# Side-chain swaps in a nanobody against a bacterial nucleotidyltransferase domain

The target is a bacterial protein containing a polymerase beta nucleotidyltransferase domain, and the sequence used may be only part of it.

Target sequence: MASLDKVYKQIEVFARECDAEKVVLFGSRARGDNLPKSDIDIAVAGCRDFGRLSYLIEERLDTLLDVDVVNLDEPLSQQLLDEIARDGVILYEKI

Starting nanobody: QLQLVESGGGLVQPGGSLRLSCEASGSISSILVMAWYRQAPGKQRELVAWILSNGITGYADSVKGRFTISRDNAKNTVYLQMNSLRPEDTAIYYCAALAAEGGRYGWHWGKGTPVTVSS

Folding the sequences together gives this model.
Amino acid sequence: MASLDKVYKQIEVFARECDAEKVVLFGSRARGDNLPKSDIDIAVAGCRDFGRLSYLIEERLDTLLDVDVVNLDEPLSQQLLDEIARDGVILYEKI
Amino acid sequence: QLQLVESGGGLVQPGGSLRLSCEASGSISSILVMAWYRQAPGKQRELVAWILSNGITGYADSVKGRFTISRDNAKNTVYLQMNSLRPEDTAIYYCAALAAEGGRYGWHWGKGTPVTVSS
Repeated sequence: MASLDKVYKQIEVFARECDAEKVVLFGSRARGDNLPKSDIDIAVAGCRDFGRLSYLIEERLDTLLDVDVVNLDEPLSQQLLDEIARDGVILYEKI
Repeated sequence: QLQLVESGGGLVQPGGSLRLSCEASGSISSILVMAWYRQAPGKQRELVAWILSNGITGYADSVKGRFTISRDNAKNTVYLQMNSLRPEDTAIYYCAALAAEGGRYGWHWGKGTPVTVSS
């Protein structure tokens, strides 16, 4: 069991605090073919205070891993859409 | 279940216009992106245009300035306005939704609506 369960729950808490609609895990950790030190790749949709959410994730998460945060409320590349469609996993969805 | 139903395809002369519609129903709250793909005979299916739930849009280079994607949230319908049509735009056009089932995202597809651009 990866120790990241607590980190993912922290991300959920931060997302709720920042009124985000959805948080999606993608990349190697979503596929399960990551290395132990691989970055955490997440995409965030519907977040009014993305700057604060990005700050919390980058500075307050209990991990030494780098976290790449992509804002889905900006123009997206076809490549990012393909990555999410292939291996994206929901971490948080606002009720 | 998420269902997508396209309409509006047909035969049109070069330089003409068509408007495609795609009505979404069922499990629509999980939709992250709505998109139009197209597939010409003998070619791979390609992404044409997409729209996020907040209204931000994107386009393939081949259609920029000619096609416009839009959404009517009250009708759960996405449109593709296609102007200045060319023979190379001939294809089956598919509505697609990037949505989650069982916590995993994937593309969900309509049946497609054919568009033929020919003199």

The site on the target spans a loop (L72 to L76), a helical face (Q78, L81, I84, A85), G88 and neighboring strand residues (K22, V24, V89, I90). Numbering is sequential along each chain and follows no antibody scheme. All structures and binding effects here are inferred by computation, not measured.

## Step 1: I56P, L98I and G103Y

Together, I56P, L98I and G103Y are predicted to weaken binding relative to the starting nanobody. Proline keeps target D73 but loses E74 and P75, isoleucine trades target I84 for L81, and tyrosine adds target V89. Their separate effects are unresolved.

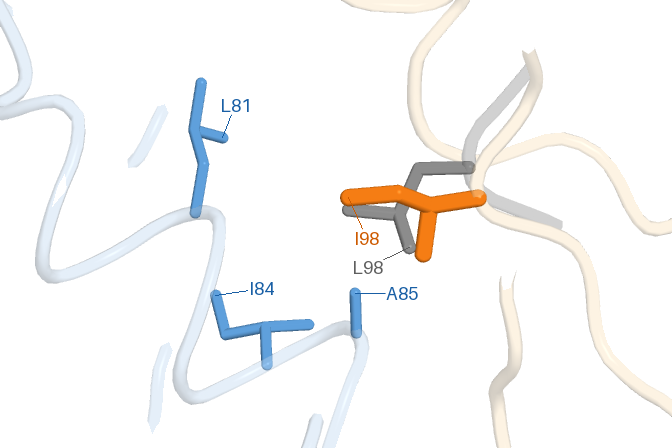
L98I near target L81, I84 and A85, with the old side chain gray, the new one orange and target residues blue. These views use one predicted model apiece and draw its polar contacts as dashes; only those that persist from model to model count as bonds in the text.

## Step 2: L98E

With L98E, predicted affinity decreases sharply. The CDR3 leucine rests against target I84 and A85, whereas the variant cannot be reliably placed. Burying a charge on this nonpolar patch is probably costly.

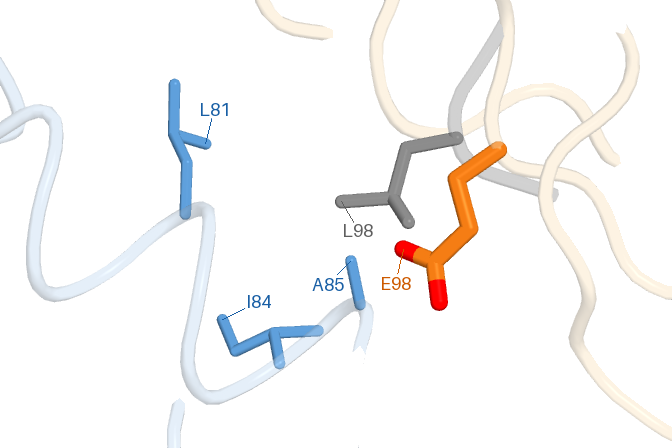
L98E, overlaid on the earlier pose, near target L81, I84 and A85.

## Step 3: Y105E

Y105E is predicted to destabilize the complex severely. The CDR3 tyrosine lies against target V24, I84, G88 and I90, with a backbone hydrogen bond to G88. Glutamate yields no dependable binding geometry, plausibly because a carboxylate suits this hydrophobic surface poorly.

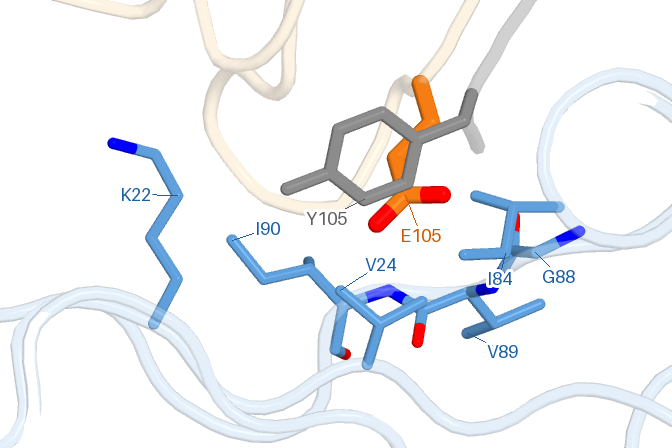
Y105E, overlaid on the earlier pose, near target V24, I84, G88 and I90.

## Step 4: S29R

S29R is predicted to strengthen binding, and this variant becomes the current lead. In CDR1, serine only grazes target K22 and E93, and arginine adds a glancing contact with I95. Attraction to E93 may help, but these contacts explain little.

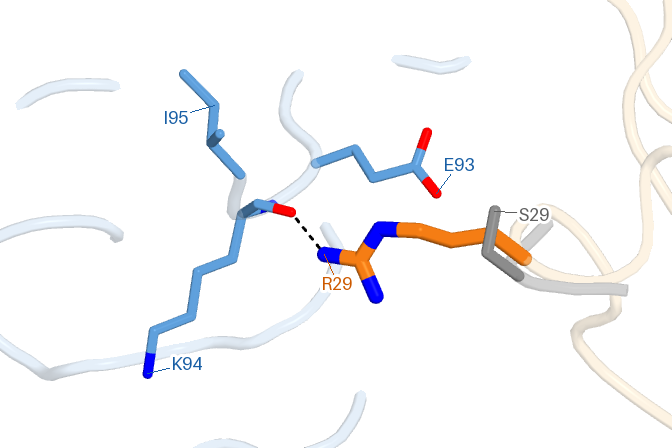
S29R beside target E93, K94 and I95.

## Step 5: Y105F

Predicted affinity decreases with Y105F. Phenylalanine keeps target V24, I84, G88 and I90, along with the backbone bond, but loses V89. The only chemical difference is the hydroxyl, which therefore seems to improve the fit.

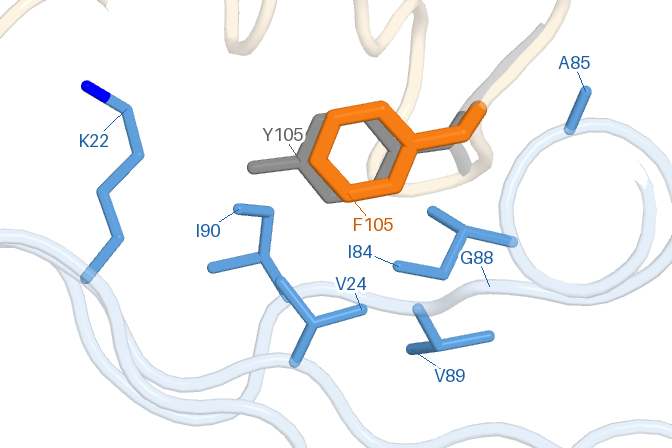
Y105F among target V24, I84, G88, V89 and I90.

## Step 6: Y105L

Y105L is predicted to weaken binding greatly. Tyrosine reaches from target V24 to I84 and I90, while the leucine variant finds no convincing placement. Hydrophobicity alone appears insufficient here.

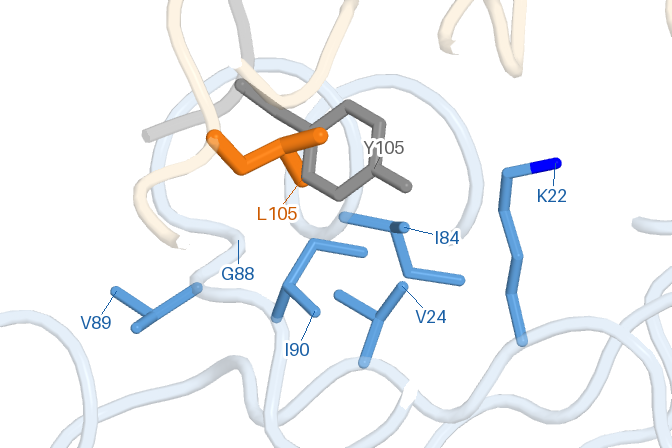
Y105L with target V24, I84, G88 and I90.

## Step 7: L32W and I56F

The pair L32W and I56F is predicted to destabilize the complex substantially. Tryptophan extends beyond target L72 to L76 and I84, and phenylalanine adds target P75. However, binder N54 loses its hydrogen bond to target D73, and binder L98 loses target I84. The larger rings may displace useful neighbors.

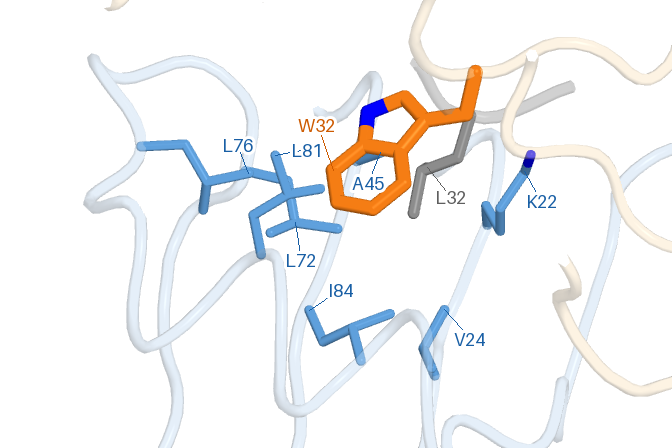
L32W near target L72, L76 and I84.

## Step 8: R29Q and I31D

Combining R29Q with I31D decreases predicted affinity steeply. Both original CDR1 residues merely brush the target around K22, and the variant has no reliable docking arrangement. Such light contacts leave the loss unexplained.

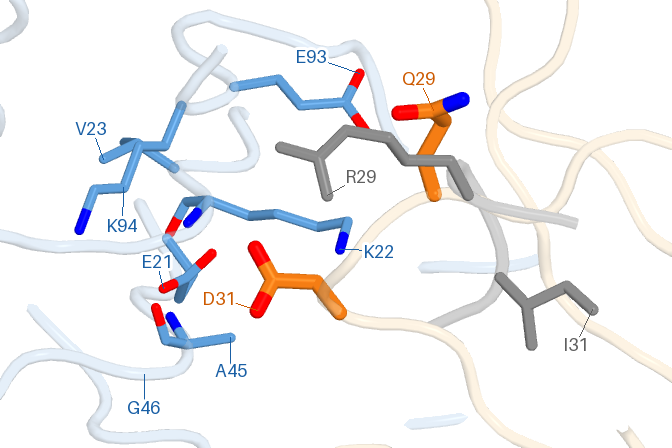
R29Q and I31D, overlaid on the earlier pose, near target K22 and E93.

## Step 9: S53G, N54S and I56V

The CDR2 swaps S53G, N54S and I56V are predicted to stabilize the complex, and all join R29 in the current lead. Where asparagine hydrogen-bonds to target D73, serine nestles against that residue and bonds to its backbone. Position 56 shifts from target D73 and E74 to P75, while position 53 has no persistent contact before or after. Smaller residues may seat the two loops better, though no swap is tested alone.

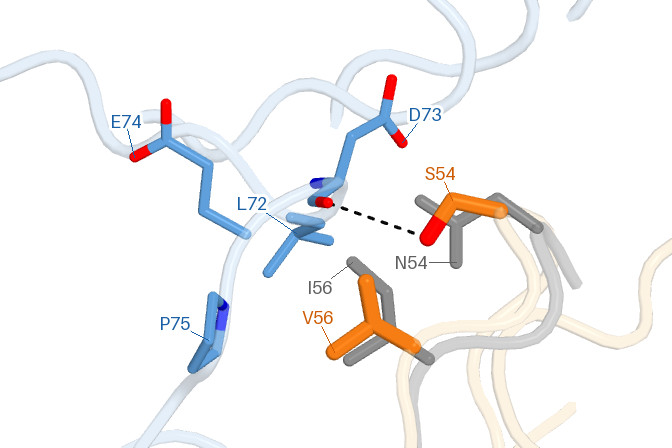
I56V and N54S beside target D73, E74 and P75.

## Step 10: R29K

R29K leaves predicted affinity essentially unchanged, so arginine stays. Both residues hydrogen-bond to target K22 through their own backbone, and lysine adds a bond to the backbone of target K94. Either positive side chain seems acceptable.

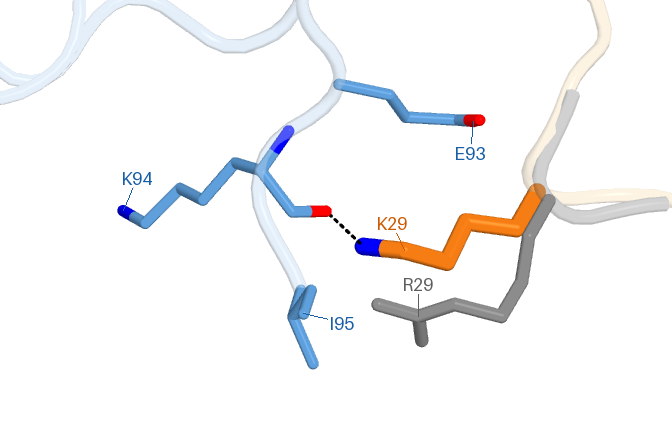
R29K beside target E93, K94 and I95.

## Step 11: V56I and A99G

V56I with A99G is predicted to weaken binding. Position 56 moves from target P75 to D73, and binder V33 loses target L81. Position 99 has no lasting contact in either form, although glycine could loosen CDR3.

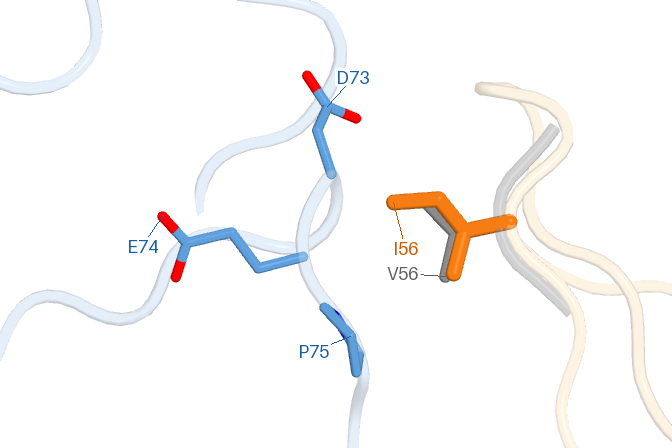
V56I alongside target D73, E74 and P75.

## Step 12: L32K and G106R

Introducing L32K and G106R is predicted to destabilize the complex severely. Binder L32 normally covers target L72, and binder G106 skims target A85. The variant cannot be positioned with confidence, perhaps because one or both new charges face nonpolar surface.

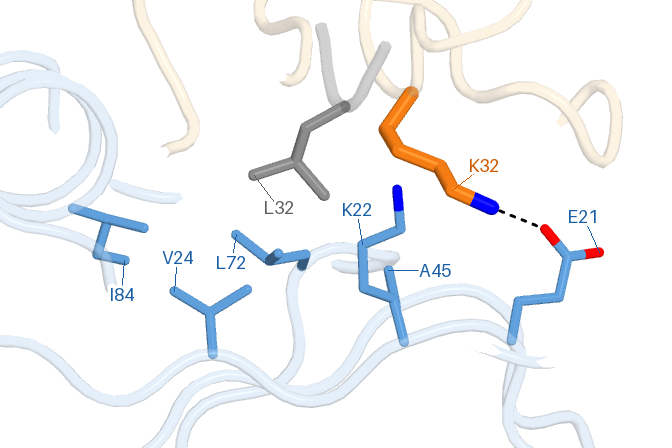
L32K near target K22, V24 and L72.

## Step 13: I28T and L52T

With I28T and L52T, predicted affinity increases, and both swaps enter the current lead. Binder T52 retains leucine's contact with target L76, while position 28 still has no regular partner. Binder L32 gains target K22 and V24, and binder S54 gains a hydrogen bond to target D73, although binder V33 and V56 lose target L81 and P75, respectively. The benefit may come from this resettling.

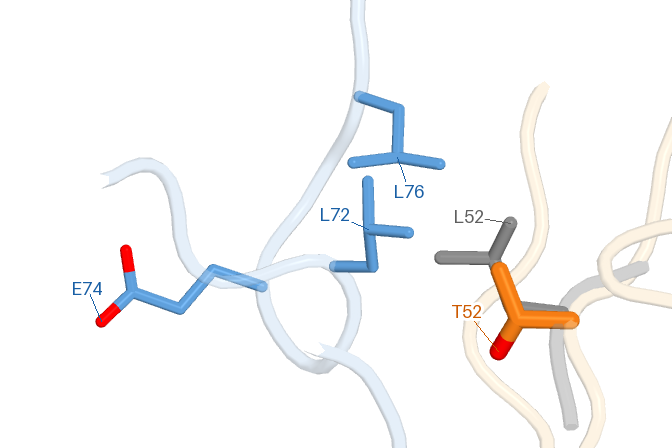
L52T near target L72, E74 and L76.

## Step 14: R104L and Y105L

R104L plus Y105L is predicted to weaken binding. Position 104 loses its hydrogen bond to the backbone of target D87 and most of its contact with V89. Binder L105 keeps target V24 and G88 but gives up I84, V89 and I90. The penalty is milder than for Y105L alone, but the current lead has also changed, so R104L cannot be credited.

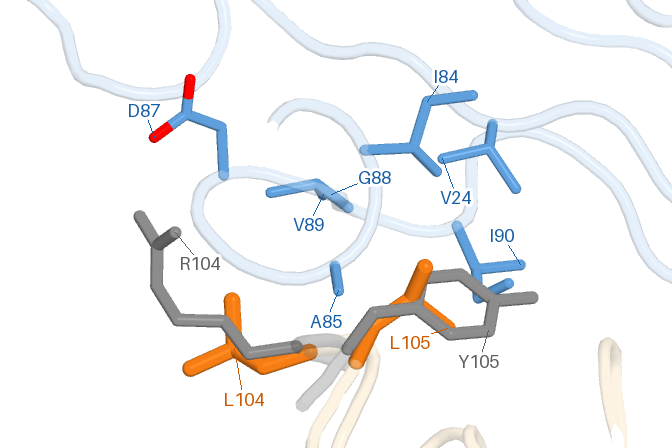
Y105L and R104L with target V24, D87, G88 and V89.

## Step 15: S30W

S30W decreases predicted affinity. Serine hardly reaches target K22 and E93, whereas tryptophan lies against I90 and E93. The added contact does not account for the decline.

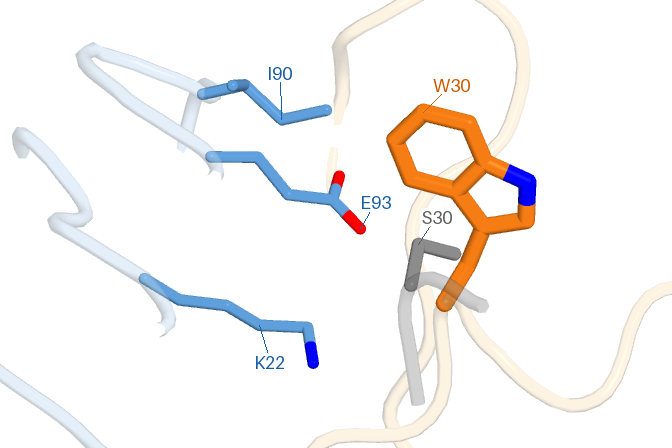
S30W near target K22, I90 and E93.

## Step 16: Y105I

Y105I is predicted to destabilize the complex. Isoleucine retains all of tyrosine's partners, yet binder L32, L98 and R104 lose target L72, I84 and V89, respectively. A branched side chain may reach the same surface only at its neighbors' expense.

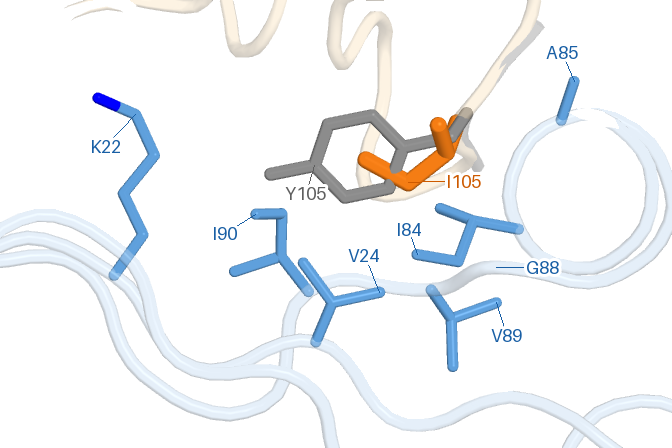
Y105I among target V24, I84, V89 and I90.

## Step 17: L98M and Y105Q

Under L98M and Y105Q, predicted affinity decreases sharply. Methionine keeps target I84 and A85 and adds L81. Glutamine gains target A85 but loses I84, V89 and I90. The missing ring is a likely cause, though methionine's effect is not isolated.

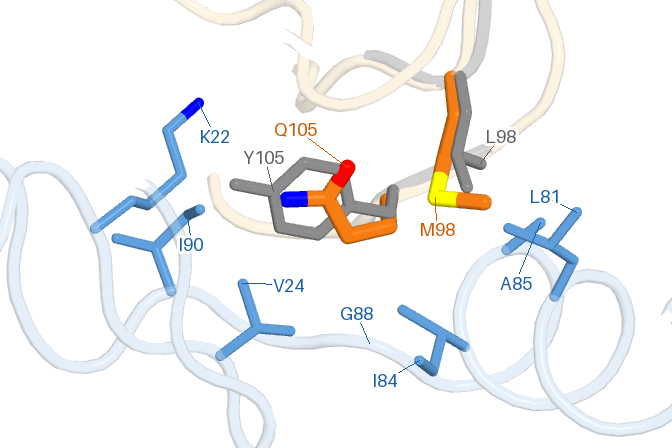
Y105Q and L98M near target V24, L81, I84 and A85.

## Step 18: R29G, L32F and Y105T

R29G, L32F and Y105T together are predicted to weaken binding greatly. Glycine preserves the backbone bond to target K22, and phenylalanine exchanges target L72 for I90. Threonine hydrogen-bonds to the backbones of target I84, A85 and G88 but loses packing against I84, V89 and I90. The new polar bonds apparently fail to offset the combined losses.

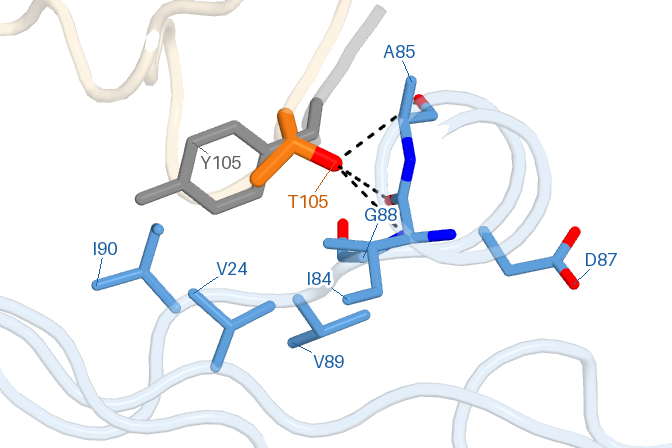
Y105T near target V24, I84, A85 and G88.

## Step 19: S54R and Y105G

Pairing S54R with Y105G is predicted to destabilize the complex strongly. Arginine stays against target D73 and also reaches G46. Glycine keeps only the backbone bond to target G88, suggesting that this bond cannot substitute for side-chain packing.

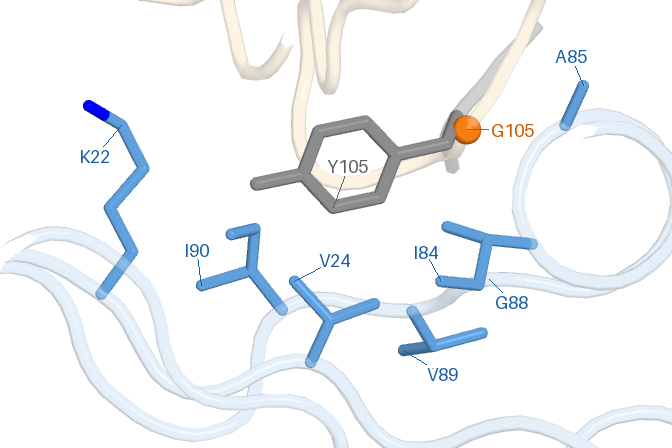
Y105G with target V24, I84, G88 and I90.

## The final design and what the predictions favor

The best design is that of step 13, which carries I28T, S29R, L52T, S53G, N54S and I56V. Its predicted affinity is far higher than the starting nanobody's, and its interface is modelled with confidence.

Final nanobody: QLQLVESGGGLVQPGGSLRLSCEASGSTRSILVMAWYRQAPGKQRELVAWITGSGVTGYADSVKGRFTISRDNAKNTVYLQMNSLRPEDTAIYYCAALAAEGGRYGWHWGKGTPVTVSS

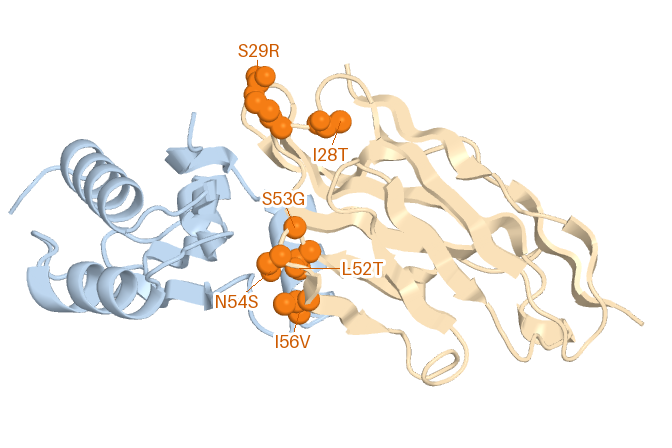
The final complex, with the target pale blue, the binder pale orange and side chains that differ from the start as orange spheres.

The predictions favor a hydrophobic CDR3 anchor. Binder Y105 covers target V24, I84 and G88 to I90, and every variant replacing it fares worse, even the one with phenylalanine. Leucine suits binder position 98, against target I84 and A85. Backbone bonds from binder G103 and Y105 to target I90 and G88 appear to align the loop, with binder R104 bonding to the backbone of target D87. Binder L47, W50 and W107 line the target helix but remain untested.

Around this anchor, the predictions favor leucine at binder position 32, arginine or lysine at 29, and compact CDR2 residues (T52, G53, S54, V56) beside the target loop. The evidence for position 32, CDR2 and T28 comes only from combined swaps. The predictions disfavor acidic residues at 98 or 105, tryptophan at 30, and the tested combinations that put a charge or an aromatic ring at 32. Added contacts alone are a poor guide, since several variants gain them while predicted affinity falls.